The target is a bacterial protein of the C_GCAxxG_C_C family. The site considered here is a mostly helical surface, edged by a short loop and the end of the chain.

Target sequence: MDINTYVQKAAMLRQQGYNCCQAAAAALADQTTLTEEQLYQLASGFGLGMGNMEAACGALVGVGMIAGLHCGGRGTVRLTRQISEQFRQMCGGAILCKELKGISTGKVLCPCDQCVRNAILAYFAVMG

The binder is a nanobody (VHH), whose variable loops are CDR1, CDR2 and CDR3. It starts as: QVQLVESGGRLVQTGGSLRLSCAASGDTFNINSMGWFRQAPGKEREFVAAIIRKGGLTYYADSVAGRFTISRDNAKNTVALQMNSLKPEDTAIYYCAAYVRLSYDDVEQYWGQGTQVTVSS

Predicted complex (target, then binder):
């Protein structure tokens, strides 16, 4: 499946009510041994910056889950450091949900659907 | 090790065009993607464009979409950035970067030295 197909699938999942983490993770299900339903359930708690916008963007967390499954849980932090830095630069300099949504400034730094797209692109830019 | 060398940066007028080039050498078989970032004075480095080796997918920052085109020589590990309709806010040092797989679970990003682009009014 090409990368644009993953991005399009994530956008469709968002329209169906998946949160950012669910959409990013579930769209990449075929990169893993887990089903779309398993990833939906696992990722569910990480939307909206873990509910209060204080945590990392759920889309970034979602592709971090995929990276962990890819490498069998070993050395994943080194890979997610690269993915998160690429994501940060694509999204205007932030990783945290509240900063991306611009709740303090009133200016959205990166809309949620763009964050989901950017997370998937950052994942494949790093992981290949 | 991978080495990246940029070229093509210079002074251009607003509305003009410029083509940057980046050549990769060394252990290039493991390059997963190549791209361009830029840094204006007093600002953080920001993403501009990238091309992912798998499928040749290109993607761009919103601020340059439709004006800039990244391309890859199919026989070389060289990428180019065609920059059209240049604006003063495009003034920056442009850096070539590549993600290189070192092992199954280790990827490093390599950087060039940068090339200065200045867009005057």
């Amino acid at each position: 499946m090409d990368i644009n197909t993953y991005v399009q699938k994530a956008a469709m999942l968002r329209q169906q009510g998946y949160n950012c983490c669910q959409a990013a993770a579930a769209a990449l299900a075929d990169q893993t041994t887990l089903t779309e339903e398993q990833l939906y359930q696992l990722a569910s708690g990480f939307g909206l910056g873990m509910g209060n916008m204080e945590a990392a963007c759920g889309a970034l967390v979602g592709v971090g889950m995929i990276a962990g499954l890819h490498c069998g849980g070993r050395g994943t932090v080194r890979l997610t450091r690269q993915i998160s830095e690429q994501f940060r630069q694509m999204c205007g300099g932030a990783i945290l949900c509240k900063e991306l949504k611009g709740i303090s400034t009133g200016k959205v730094l990166c809309p949620c659907d763009q964050c989901v797209r950017n997370a998937i692109l950052a994942y494949f830019a790093v992981m290949g | 090790q991978v080495q990246l060398v940029e070229s093509g940066g210079r002074l251009v007028q607003t509305g003009g065009s410029l083509r940057l080039s980046c050549a990769a050498s060394g252990d290039t078989f493991n390059i997963n993607s190549m791209g361009w970032f830029r840094q204006a004075p007093g600002k953080e480095r920001e993403f501009v464009a990238a091309i992912i080796r798998k499928g040749g997918l290109t993607y761009y920052a919103d601020s340059v979409a439709g004006r800039f085109t990244i391309s890859r020589d199919n026989a070389k590990n060289t990428v180019a950035l065609q920059m059209n309709s240049l604006k003063p806010e495009d003034t920056a040092i442009y850096y070539c970067a590549a993600y290189v797989r070192l092992s199954y679970d280790d990827v490093e990003q390599y950087w060039g030295q940068g090339t200065q682009v200045t867009v005057s009014s």

All structures here are modelled, so every effect on binding is a prediction rather than a measurement. Residues are numbered sequentially along each chain, not by an antibody scheme. Each step makes replacements in the baseline, the best binder so far, and is judged against it.

Q: Does N32S in CDR1, paired with Y59K in CDR2, favour predicted binding or disfavour it?

A: Disfavours it. An amide becomes a small hydroxyl, and an aromatic ring a flexible positive side chain. Neither this variant nor the starting design docks convincingly, so contacts cannot explain the decline.

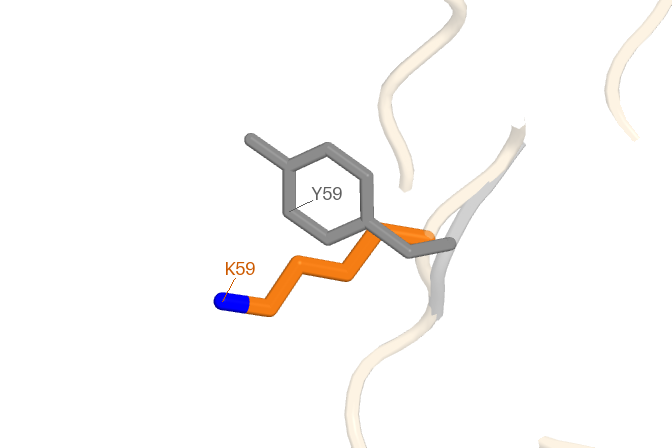
Y59K, with the old binder overlaid on the new pose, the old side chain gray and the new orange; target residues, otherwise blue, are too distant to appear. The close-ups each come from a single predicted structure, whose polar contacts are dashed; the description keeps to bonds found in a majority of the models.

Q: True or false: the I52R variant, changed in CDR2, is expected to outperform the baseline in binding.

A: False, it is expected to underperform. A branched hydrocarbon gives way to a long, charged side chain, but with no reliable pose the cause stays unknown.

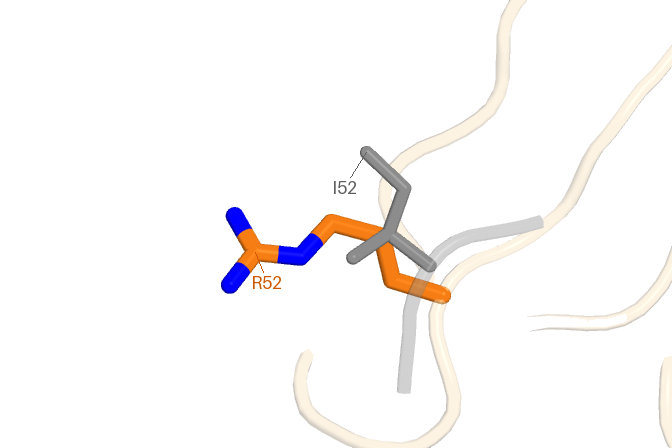
I52R, with the old binder overlaid on the new pose and no target residue near enough to draw.

Q: Is this binder improved by Y99D in CDR3?

A: It appears not; predicted binding worsens. Aspartate trades a broad ring for a short negative group. The binder's placement remains too uncertain to blame any contact.

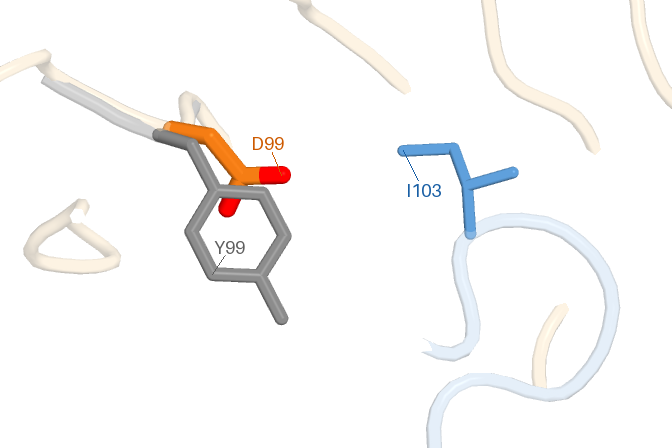
Y99D and target Ile103, with the old binder overlaid on the new pose.

Q: Does I52F in CDR2 favour modelled binding or disfavour it?

A: Disfavours it. Phenylalanine keeps the position hydrophobic but is larger and flatter. Again there is no dependable pose to interpret, and the starting design remains the baseline.

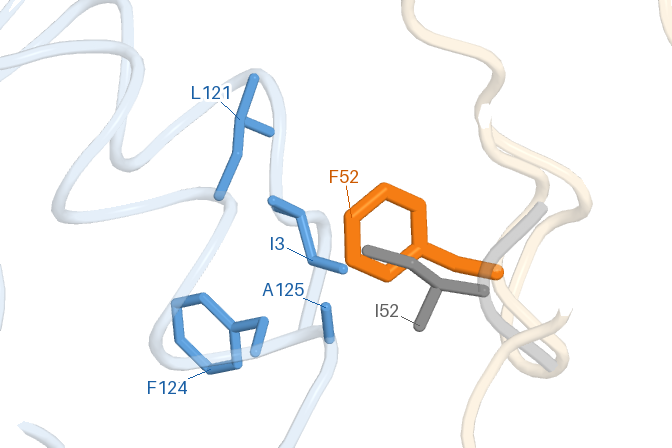
I52F beside target Ile3, Leu121, Phe124 and Ala125.

Q: True or false: L57Y in CDR2 with D106W in CDR3 would outperform the baseline in predicted binding.

A: True, and by a wide margin. The binder now takes a well-defined pose. Its Tyr57 rests against target Ile3, Asn4 and Leu121, while its Trp106 lies against target Arg78. Aromatic rings offer broad packing surfaces, and tryptophan often pairs well with arginine's flat, positive end, so either replacement could be responsible. Both enter the baseline.

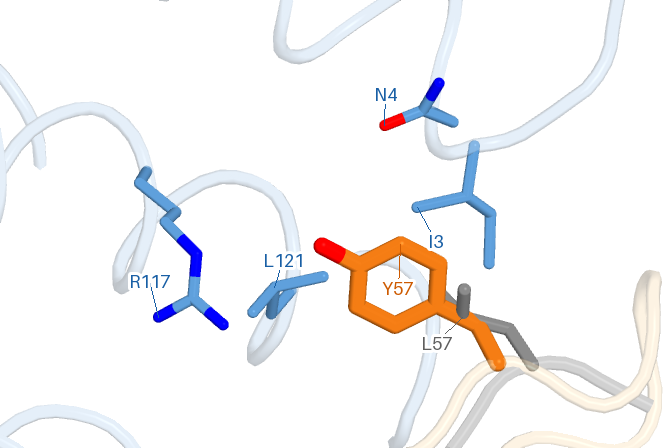
L57Y among target Ile3, Asn4, Arg117 and Leu121.

Q: Is this binder improved by Y99F and R101M, both in CDR3?

A: It appears not; predicted binding worsens sharply. In the baseline, Tyr99 touches target Gln82, Gln86, Ala125 and Val126 and hydrogen-bonds to Gln86, while binder Arg101 bonds to the backbone of target Met127. The replacements remove both polar tips, and the pose becomes uncertain. Their separate shares of the loss are unknown.

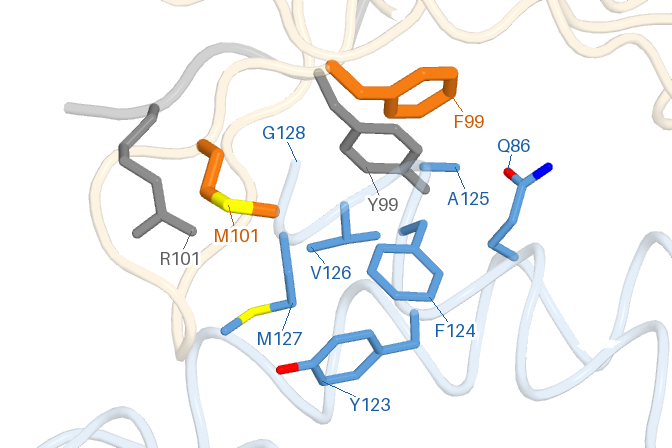
Y99F and R101M overlaid on the earlier pose, near target Gln86, Ala125, Val126 and Met127.

Q: Does Y59G in CDR2 favour computed binding or disfavour it?

A: Strongly disfavours it. Binder Tyr59 hydrogen-bonds to target Gln86 and covers the hydrophobic Met90 and Leu121. Glycine keeps no lasting contact with the target, probably leaving that patch exposed and perhaps loosening the binder's backbone.

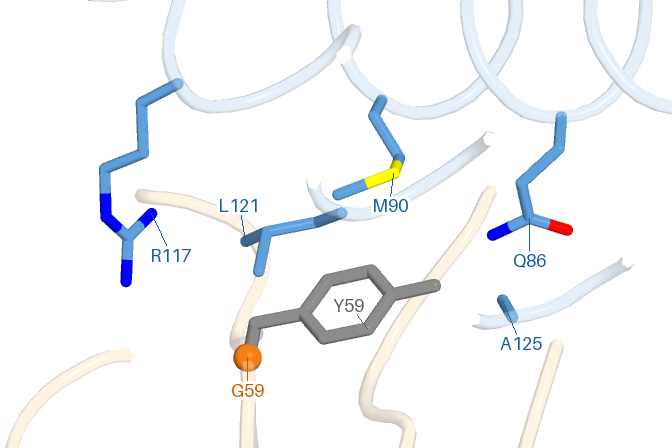
Y59G with target Gln86, Met90 and Leu121.

Q: True or false: the R101L variant, changed in CDR3, is predicted to bind better than the baseline.

A: False, it is predicted to fall far short. Leucine's side chain cannot donate arginine's hydrogen bond to the backbone of target Met127, and the binder no longer docks reliably. This lone replacement suggests that the position needs reach and a polar tip, which fits the earlier methionine result too.

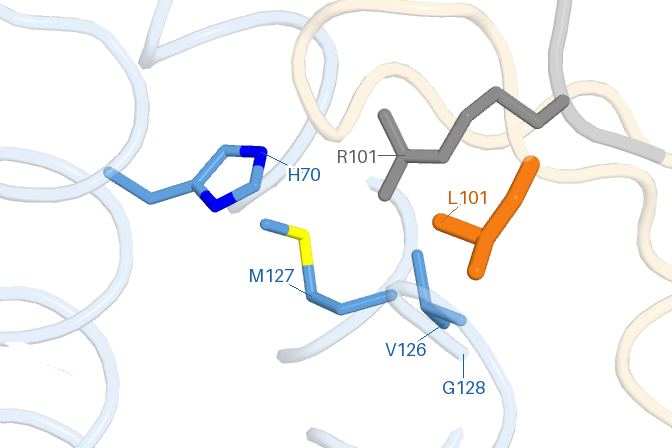
R101L overlaid on the earlier pose, near target His70, Val126, Met127 and Gly128.

Q: Is this binder improved by Y104H and D105T in CDR3?

A: It appears so; predicted binding improves, and both replacements are kept. Binder Tyr104 leans on target Cys71, whereas His104 sits against target His70, with hydrogen bonds involving each partner's backbone. Binder Thr105 retains the Cys71 contact of Asp105 but gives up its salt bridge to target Arg78, which pairs with binder Glu108 instead.

Elsewhere, the backbone of binder Phe47 gains a hydrogen bond to target Gln89, and binder Tyr99 lets go of target Gln86. The new bonds plausibly outweigh the losses, though neither replacement can be credited alone.

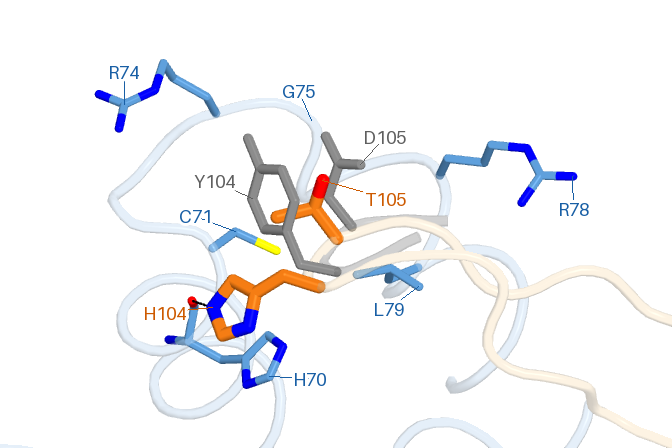
Y104H and D105T beside target His70, Cys71 and Arg78.

Q: Does Y99F on its own favour predicted binding or disfavour it?

A: Disfavours it. Phe99 meets target Gln82, Ala125 and Val126 just as Tyr99 does in this baseline, so local contacts do not explain the result. Farther away, binder Ile52 parts from target Leu121, and binder Glu108 loses its salt bridge to target Arg78. The hydroxyl may help indirectly to position the binder.

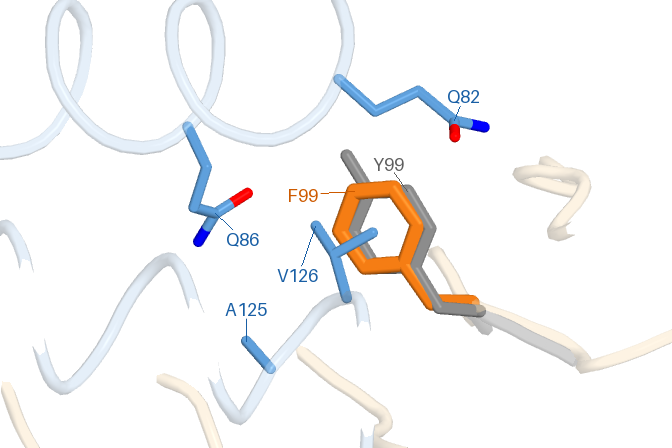
Y99F with target Gln82, Gln86, Ala125 and Val126.

Q: True or false: the H104S variant, changed in CDR3, would beat the baseline in modelled binding.

A: False, it would underperform. Serine only grazes target His70, losing histidine's packing and hydrogen bonds. Even the bond from the binder's backbone disappears, suggesting that the ring helps hold this stretch of loop in place.

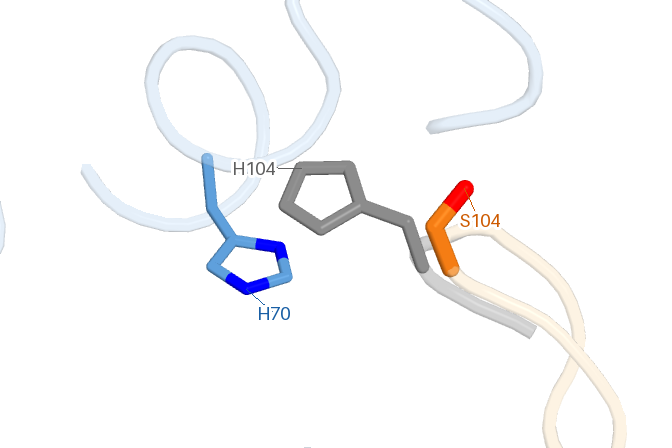
H104S beside target His70.

Q: Is this binder improved by Y57I in CDR2 with Y99I in CDR3?

A: It appears not; predicted binding is far worse. Ile57 still reaches target Ile3 and Leu121 but misses Asn4. Ile99 keeps target Val126 and exchanges Gln82 and Ala125 for Gln86.

Other contacts shift as well. Binder Ile52 leaves target Ile3, binder Tyr59 leaves target Leu121, and binder Val107 trades its backbone hydrogen bond to target Gln82 for simple packing. A new bond from binder Arg101 to target His70 does not compensate. Hydrophobicity alone seems a poor substitute for tyrosine at one or both positions.

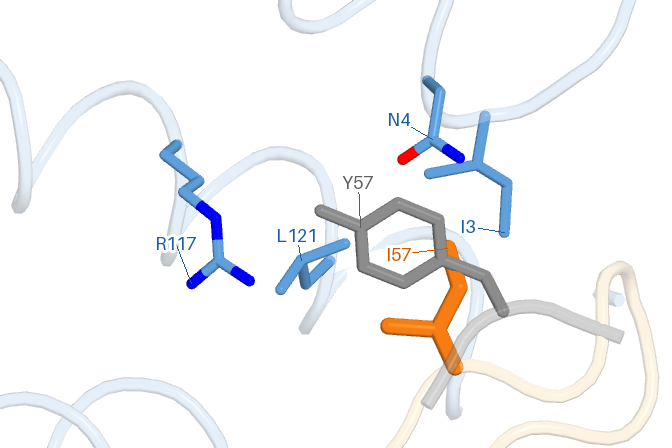
Y57I among target Ile3, Asn4, Arg117 and Leu121.

Q: Does Y59F in CDR2 favour computed binding or disfavour it?

A: Favours it, and Phe59 joins the baseline. The ring stays on target Met90 and Leu121, while the hydrogen bond to target Gln86 passes to binder Tyr99. The gain comes despite binder Phe47 losing its bond to target Gln89, and binder Ile52 and Lys54 losing touch with target Leu121 and Ile3, respectively. Read alongside Y59G, this suggests that the ring matters here and the hydroxyl is dispensable.

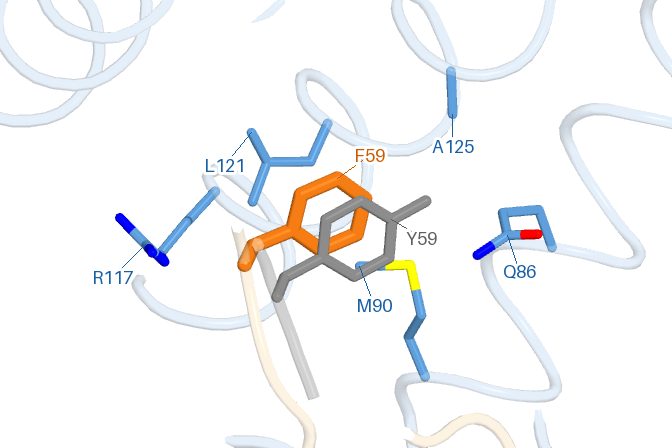
Y59F with target Gln86, Met90 and Leu121.

Q: True or false: Y57W in CDR2 with R101W in CDR3 is expected to outperform the baseline in binding.

A: False, it is expected to do much worse, and no trustworthy pose remains. In this baseline, Tyr57 adds a hydrogen bond with target Arg117 to its packing, and binder Arg101 still bonds to the backbone of target Met127. Tryptophan may be too bulky or rigid to fill one or both roles.

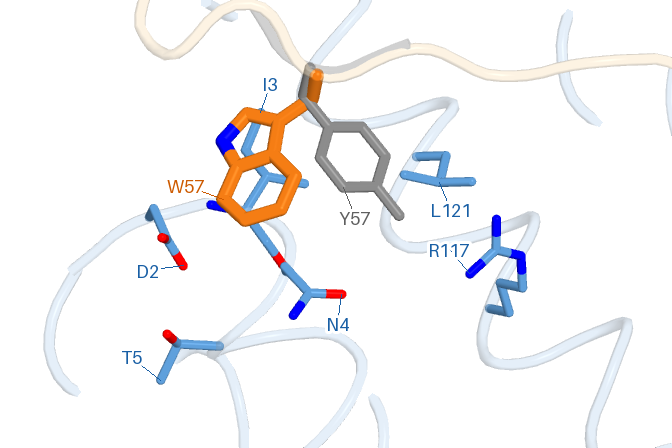
Y57W overlaid on the earlier pose, near target Ile3, Asn4, Arg117 and Leu121.

Q: Is this binder improved by N32F in CDR1?

A: It appears not; predicted binding drops steeply, and docking becomes uncertain. Binder Asn32 hydrogen-bonds to the backbone of target Val126 and nestles against Gly128. Phenylalanine's side chain cannot make that bond and may crowd the end of the target chain.

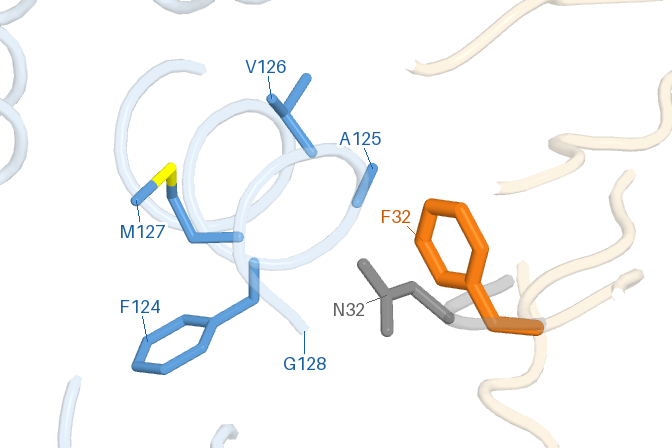
N32F beside target Phe124 through Gly128.

Q: Does Y57I in CDR2, paired with Y99N in CDR3, favour predicted binding or disfavour it?

A: Heavily disfavours it, leaving no settled pose. Isoleucine lacks the hydroxyl that Tyr57 can offer target Arg117. Asparagine is polar, but probably too short to reach target Gln86 while covering Ala125 and Val126 as Tyr99 does. Either replacement, or both, could cause the decline.

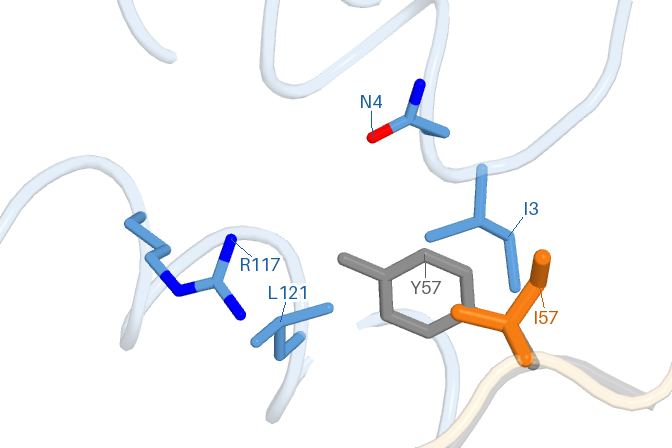
Y57I overlaid on the earlier pose, near target Ile3, Asn4, Arg117 and Leu121.

The best design overall carries L57Y, Y59F, Y104H, D105T and D106W. It has a confidently modelled interface and is predicted to bind far better than the starting design.

Final sequence: QVQLVESGGRLVQTGGSLRLSCAASGDTFNINSMGWFRQAPGKEREFVAAIIRKGGYTFYADSVAGRFTISRDNAKNTVALQMNSLKPEDTAIYYCAAYVRLSHTWVEQYWGQGTQVTVSS

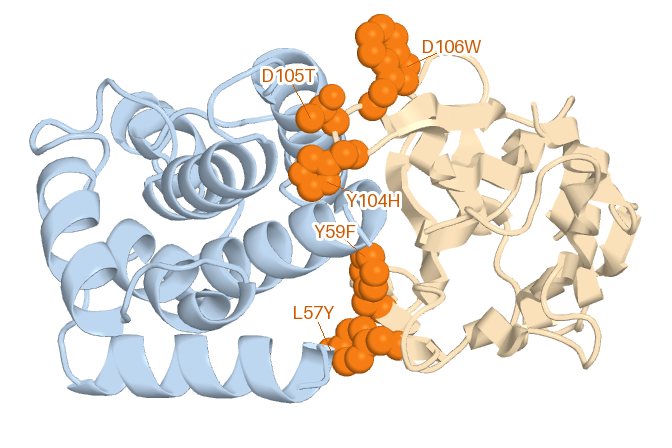
The whole final complex, with the target pale blue, the binder pale orange and side chains that differ from the start as orange spheres.

Against this target, the predictions favour hydrophobic and aromatic packing from CDR2: Ile52 on target Ile3, Phe124 and Ala125; Tyr57 on target Ile3, Asn4 and Leu121, with a bond to Arg117; and Phe59 on target Met90 and Leu121. Framework Phe37 and Phe47 extend this surface to target Gln89.

They also favour polar side chains that reach the target's backbone, with binder Asn32, Ser33, Arg101 and His104 bonding to Val126, Ala125, Met127 and His70, respectively. In CDR3, tyrosine is preferred at position 99, where it spans target Gln86, Ala125 and Val126. Binder Thr105 meets target Cys71, binder Val107 meets target Leu79 and Val126, and the binder's aromatic Trp106 and acidic Glu108 share target Arg78.

The predictions argue against stripping the ring from binder position 59 or 104, removing the hydroxyl at 99, putting nonpolar side chains at 32 or 101, and replacing both Tyr57 and Tyr99 with smaller residues.